# Designing a minibinder against a Verrucomicrobiota putative transcriptional regulator

The target is a putative transcriptional regulator from Verrucomicrobiota.

Target sequence: MPESPAKSPRPPSNVSGPMIRKLREARDWSQSDLAAKCQLAGWDVGRDIIARIEGKIRLVRDSELITLAEVFGVTPNELLPIKQCHGR

Starting binder: GIEEIIARLVEANKNGEDGIDELVEELINRGVSPEEVLRRAVAMGNDSEDYEMAMALAYTVMVAAQQGISYDDDAAMSRLFKEAAKIIDELKQ

Predicted complex (target, then binder):
């Protein structure tokens, strides 16, 4: 390794990004639309942060997850991958 | 090629897959600038919002890696993301 444990910052893994994208697309919302709705709910977030969350580059704090659940009209649990019985 | 790497970045971002940082590093290792990645991506002709967001993300991650900017630095990453979006819009005219 040249200078550190990694050559570049590794994006942190998040587990909610894929479901957030799925729910947003199901409603025909743009990432900007989602950001605006989150801002109305009290989270000052831009489209770029939404994109980074959905791309799993940025972690989602628990307070941010609660806000997203409210915006989508779901429970926070519905934004988390539940491994016990996924189907397929 | 570089276009194949770009296509895989778009797919990984669309599907919420890990590996964007490794694909970005491969682009850097090939000597491709962040702006050239955007230029090639726009030339591929995909106008979908998901495609443009993936390209802005790739640019942002590449610049952050080159400048040592933390991915958790929301203010810095947001500035880079807006810069990428502006470049993409200019390239599409």
């Amino acid at each position: 390794m040249p200078e550190s444990p990694a050559k570049s910052p590794r994006p942190p893994s998040n587990v909610s990004g894929p479901m957030i994208r799925k729910l947003r697309e199901a409603r025909d919302w743009s990432q900007s639309d989602l950001a605006a709705k989150c801002q109305l709910a009290g989270w000052d977030v831009g489209r770029d942060i939404i994109a980074r969350i959905e791309g799993k580059i940025r972690l989602v704090r628990d307070s941010e997850l609660i806000t997203l659940a409210e915006v989508f009209g779901v429970t926070p649990n519905e934004l988390l991958p539940i491994k016990q019985c996924h189907g397929r | 090629g570089i276009e194949e790497i770009i296509a895989r970045l778009v797919e990984a971002n669309k599907n919420g897959e890990d590996g964007i940082d490794e694909l970005v590093e491969e682009l850097i290792n090939r000597g491709v600038s962040p702006e050239e990645v955007l230029r090639r991506a726009v030339a591929m002709g995909n106008d979908s919002e998901d495609y443009e967001m993936a390209m802005a993300l790739a640019y942002t991650v590449m610049v952050a890696a080159q400048q040592g900017i933390s991915y958790d630095d929301d203010a810095a990453m947001s500035r880079l993301f807006k810069e990428a979006a502006k470049i993409i819009d200019e390239l599409k005219q």

All structures and binding changes here are computed predictions, not experimental observations.

## Acidic residues facing the target

The first mutant combines E25A in helix 2 with D50G in helix 4. Computed binding is about unchanged, so the starting binder remains the parent sequence. Binder Glu25 loses its salt bridge to target Lys7, and binder Asp50 loses one to target Arg21. Asp50 also sits near target Glu25, so relief of that repulsion may offset the losses.

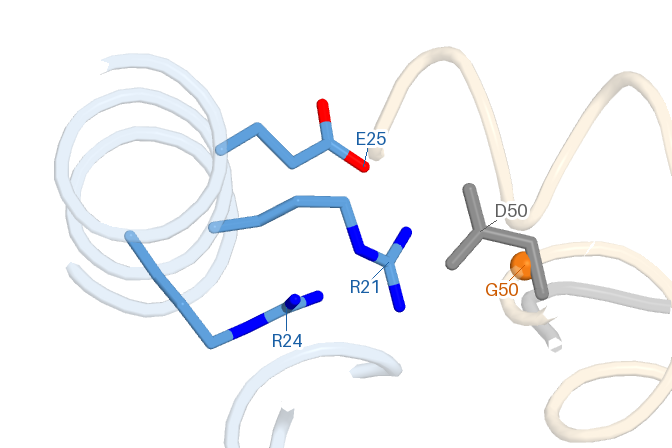
D50G, with the old side chain in gray, the new residue in orange, and target Arg21, Arg24 and Glu25 in blue. These views use one predicted model apiece and draw its polar contacts as dashes; the text counts only contacts that most of the models share.

With E17Q, D21N and D74N, the modelled interaction gets weaker, and the binder cannot be placed reliably. In the parent sequence, Glu17 and Asp21 only graze the target, while Asp74 in helix 5 pairs with target Arg52 and Arg58. Neutralizing Asp74 is the likeliest cause, though it is not tested alone.

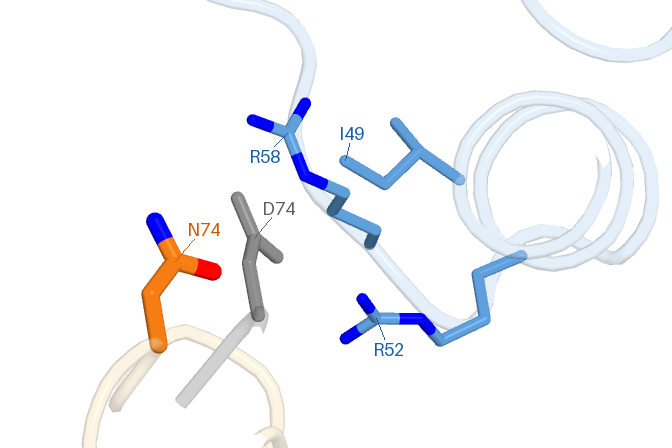
D74N beside target Ile49, Arg52 and Arg58.

## Around target Arg52 and Ile57

K14L, I20V and L57N together raise computed binding and give a new parent sequence. In helix 1, Leu14 rests against target Arg21 and makes a backbone hydrogen bond with it, where the like-charged lysine hardly made contact. In helix 4, Asn57 keeps leucine's contacts with target Arg52 and Ile57, and its amide adds a hydrogen bond to the backbone of target Ala51. Either gain could outweigh binder residue 20 losing touch with target Ile57.

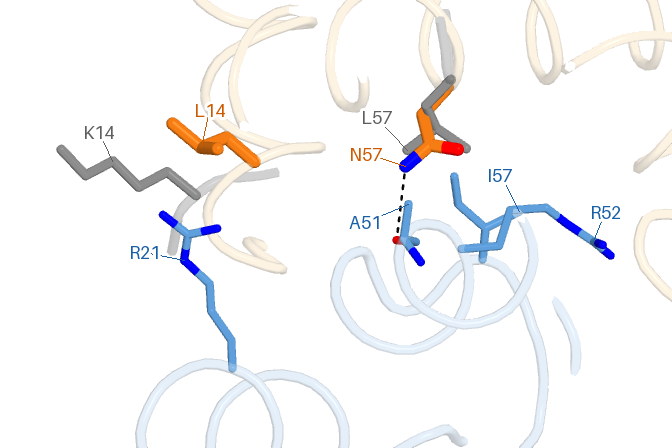
L57N and K14L with target Arg21, Ala51, Arg52 and Ile57.

Next come T60L, D74E and A85L. The modelled interaction gets stronger, and all three are kept. Binder Leu60 reaches target Ile57, which threonine did not, and binder Leu85 brushes target Arg47. Binder Glu74 retains the salt bridges to target Arg52 and Arg58. Its extra length may suit them better, but the credit cannot be divided.

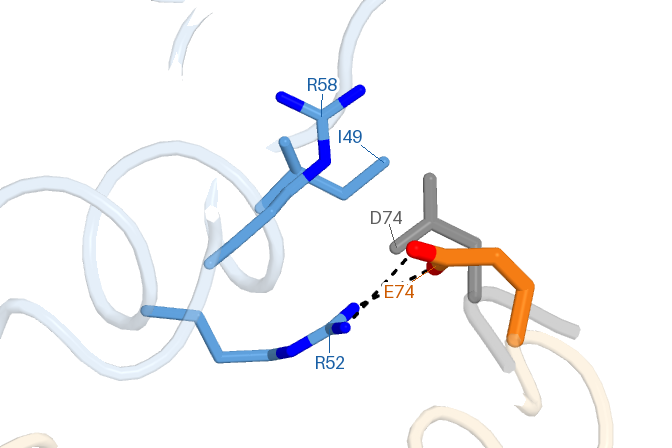
D74E next to target Ile49, Arg52 and Arg58.

With N13L alone, in helix 1, computed binding goes up, and the mutation is carried forward. Both side chains skim target Gly55 and Ile57, leucine also skims target Glu54, and binder Leu60 loosens from target Ile57. These contacts explain little, though a nonpolar residue may be a better neighbour for isoleucine.

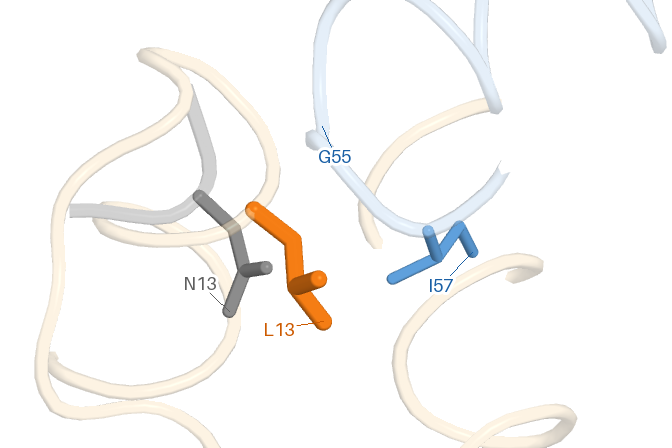
N13L near target Gly55 and Ile57.

Combining L14A, V61I and E74D makes the modelled interaction much weaker. Binder Ala14 keeps the backbone hydrogen bond to target Arg21 but loses leucine's packing. Binder Ile61 still meets target Ile57, and binder Asp74 still pairs with target Arg52 and Arg58. The shorter side chains at 14 and 74 are plausible causes, as is crowding at 61.

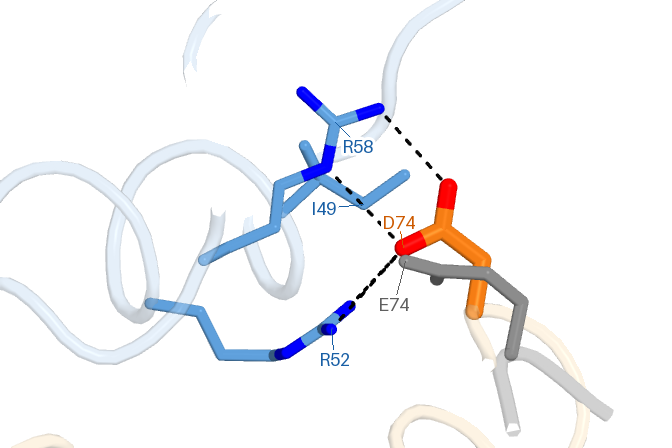
E74D with target Ile49, Arg52 and Arg58.

## Helix 4 and its neighbours

For L13M, D50L and E74D, computed binding goes down sharply. Binder Leu50 trades salt bridges to target Arg21 and Arg24 for contact with target Gln31, putting a greasy side chain in a charged patch. Binder Met13 and Leu60 gain packing against target Ile57, and binder Asp74 keeps its bridges. Leu50 is a likely cause, although E74D may contribute.

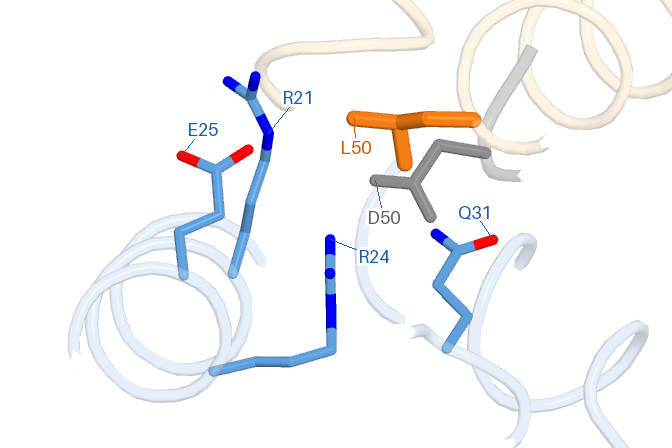
D50L among target Arg21, Arg24, Glu25 and Gln31.

V61A with A75E strengthens the modelled interaction, and both join the parent sequence. In helix 4, Ala61 gives up valine's contact with target Ile57, while position 75 in helix 5 has no lasting contact either way. The contacts do not explain the gain, though added negative charge could favor this arginine-rich surface.

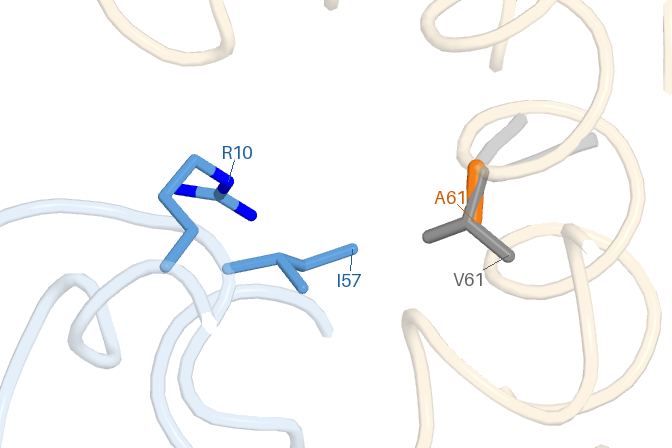
V61A with target Arg10 and Ile57.

D50W on its own sends computed binding far down and leaves no dependable binding mode. Binder Asp50 had bridged target Arg21 and Arg24. Since glycine was tolerated here in an earlier background, tryptophan's bulk probably matters more than the lost charge alone.

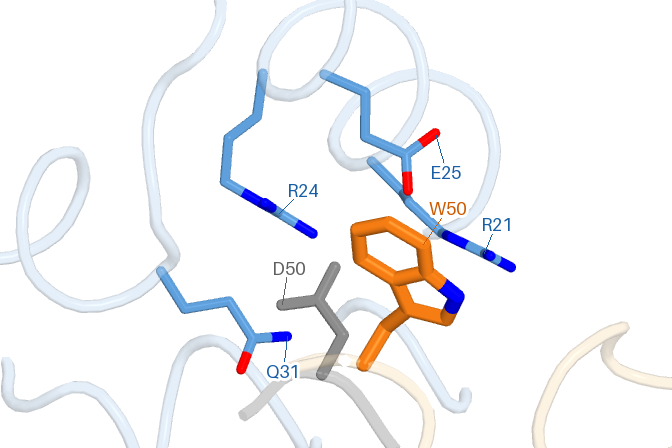
D50W beside target Arg21, Arg24, Glu25 and Gln31.

The mutant carrying E25K, L60F and Y71K has a much weaker modelled interaction. Binder Lys25 makes no stable contact, and Phe60 sits more fully against target Arg52 and Ile57 than leucine did. In the binder loop, Lys71 still reaches target Ile57 but loses tyrosine's contact with target Arg10, whose salt bridge to binder Asp21 also disappears. Swapping a ring for a positive charge beside arginine may be the problem.

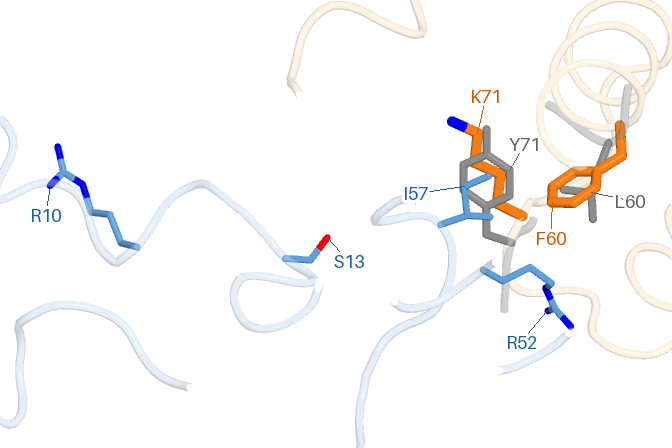
Y71K and L60F with target Arg10, Ser13, Arg52 and Ile57.

When N15Y is paired with M53I, computed binding drops steeply and the binder shifts position. Binder Met53 had spanned target Gln31, Arg47 and Ala51, whereas the shorter, branched isoleucine reaches only Arg47. Binder Tyr15 stays peripheral, like the asparagine it replaces. Methionine's flexible reach may help seat helix 4, but neither mutation is isolated.

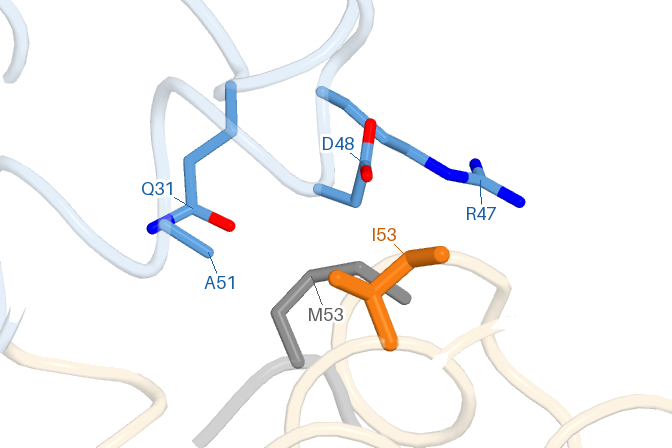
M53I with target Gln31, Arg47, Asp48 and Ala51.

## Helix 5 and the polar edges

L60W, E74W and F81N greatly weaken the modelled interaction, and the binder's placement becomes uncertain. They remove the acid that pairs with target Arg52 and Arg58 and the ring that covers target Asp48, Ala51 and Arg52, while adding bulk at binder position 60. Any of these could be responsible.

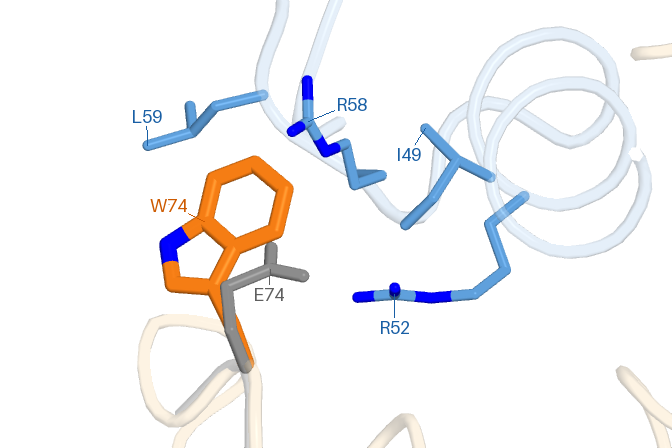
E74W, laid onto the parent sequence's pose, with target Ile49, Arg52, Arg58 and Leu59.

With N15E, S48D and E49D, computed binding goes down. Binder Glu15 gains a salt bridge to target Arg21, and binder Asp48 finds no partner. The shortened binder Asp49 loses both a hydrogen bond to target Ser32 and a salt bridge to target Arg47. The cause is unclear, but more acid is evidently not always helpful.

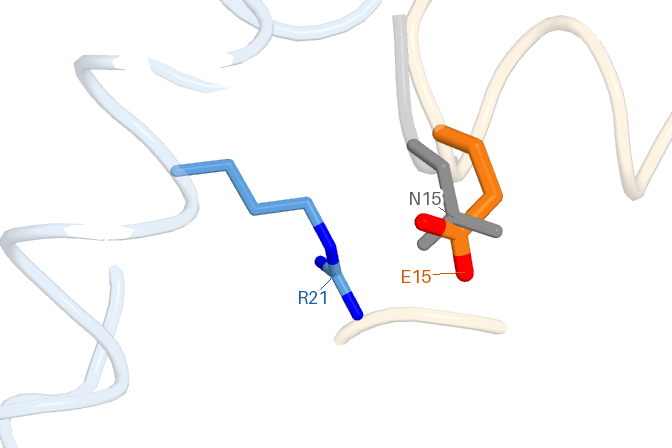
N15E and target Arg21.

R40E, in helix 3, together with E74D yields a weaker modelled interaction. Binder position 40 has no steady contact before or after, and Asp74 keeps both bridges. Binder Asp21 loses its bridge to target Arg10, while binder Tyr71 gains contact with target Pro11 and Pro12. Every mutant restoring Asp74 has fared worse, suggesting that glutamate fits better, though other mutations always accompany it.

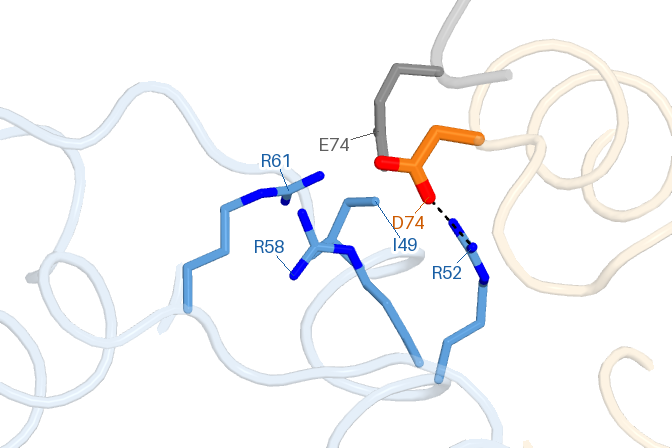
E74D near target Ile49, Arg52, Arg58 and Arg61.

N15V, E49R and D72S leave computed binding about level, so the parent sequence stays. Binder Val15 remains peripheral, and Ser72 loses aspartate's contact with target Leu59. Binder Arg49 gives up glutamate's bonds and places a positive charge near target Arg47. This tolerance suggests that losing Glu49's contacts does not by itself explain the E49D mutant.

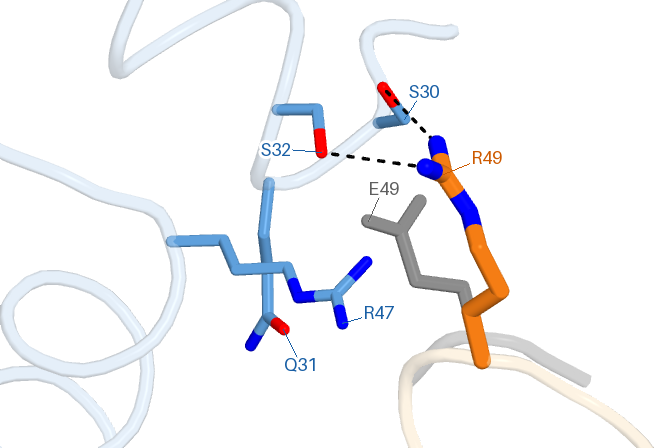
E49R with target Ser30, Gln31, Ser32 and Arg47.

## Opposite target Arg21 and Ala51

Introducing L14F and N57Y makes the modelled interaction far weaker, with no trustworthy bound arrangement. Binder Leu14 had fitted against target Arg21, and binder Asn57 had bonded to the backbone of target Ala51. An aromatic ring may be too large at either site.

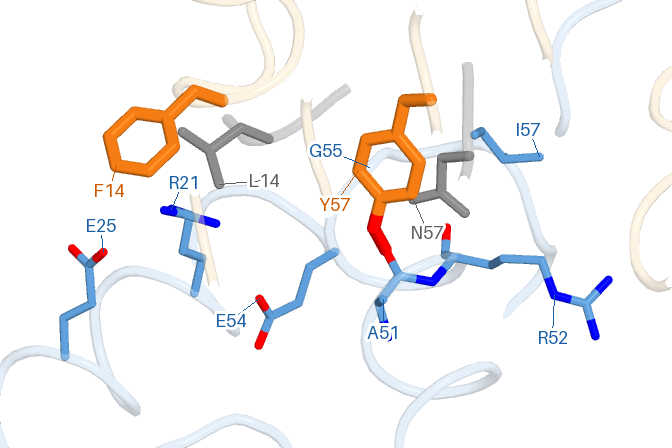
N57Y and L14F with target Arg21, Glu25, Ala51, Arg52, Glu54, Gly55 and Ile57.

## The whole interface

The best design carries N13L, K14L, I20V, L57N, T60L, V61A, D74E, A75E and A85L. Its computed binding is far stronger than the starting binder's, and its interface is predicted with confidence.

Final binder: GIEEIIARLVEALLNGEDGVDELVEELINRGVSPEEVLRRAVAMGNDSEDYEMAMANAYLAMVAAQQGISYDDEEAMSRLFKEALKIIDELKQ

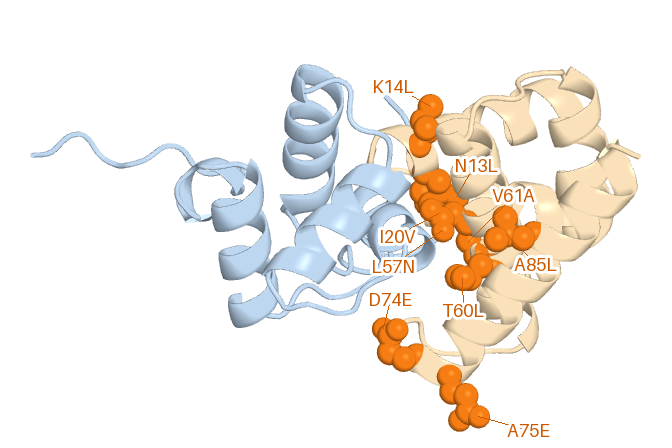
The final complex, with the target pale blue, the binder pale orange and side chains that differ from the start as orange spheres.

The predictions favor an acid at binder position 74, preferably glutamate, facing target Arg52 and Arg58, with binder Met77 and Phe81 packed around Arg52. They also favor binder Asn57 for the backbone of target Ala51, flexible Met53 across target Gln31, Arg47 and Ala51, and aromatic Tyr71 against target Arg10 and Ile57. Leucines at binder positions 13 and 14 suit target Ile57 and Arg21, respectively. Binder Asp18, Asp21 and Asp50 supply further salt bridges, while position 61 can be small and positions 49 and 72 seem more forgiving.

The predictions disfavor bulky nonpolar residues at binder position 50. Less certainly, because those mutations came in groups, they also disfavor a neutral residue at 74, lysine at 71, isoleucine at 53 and aromatic rings at 14 and 57.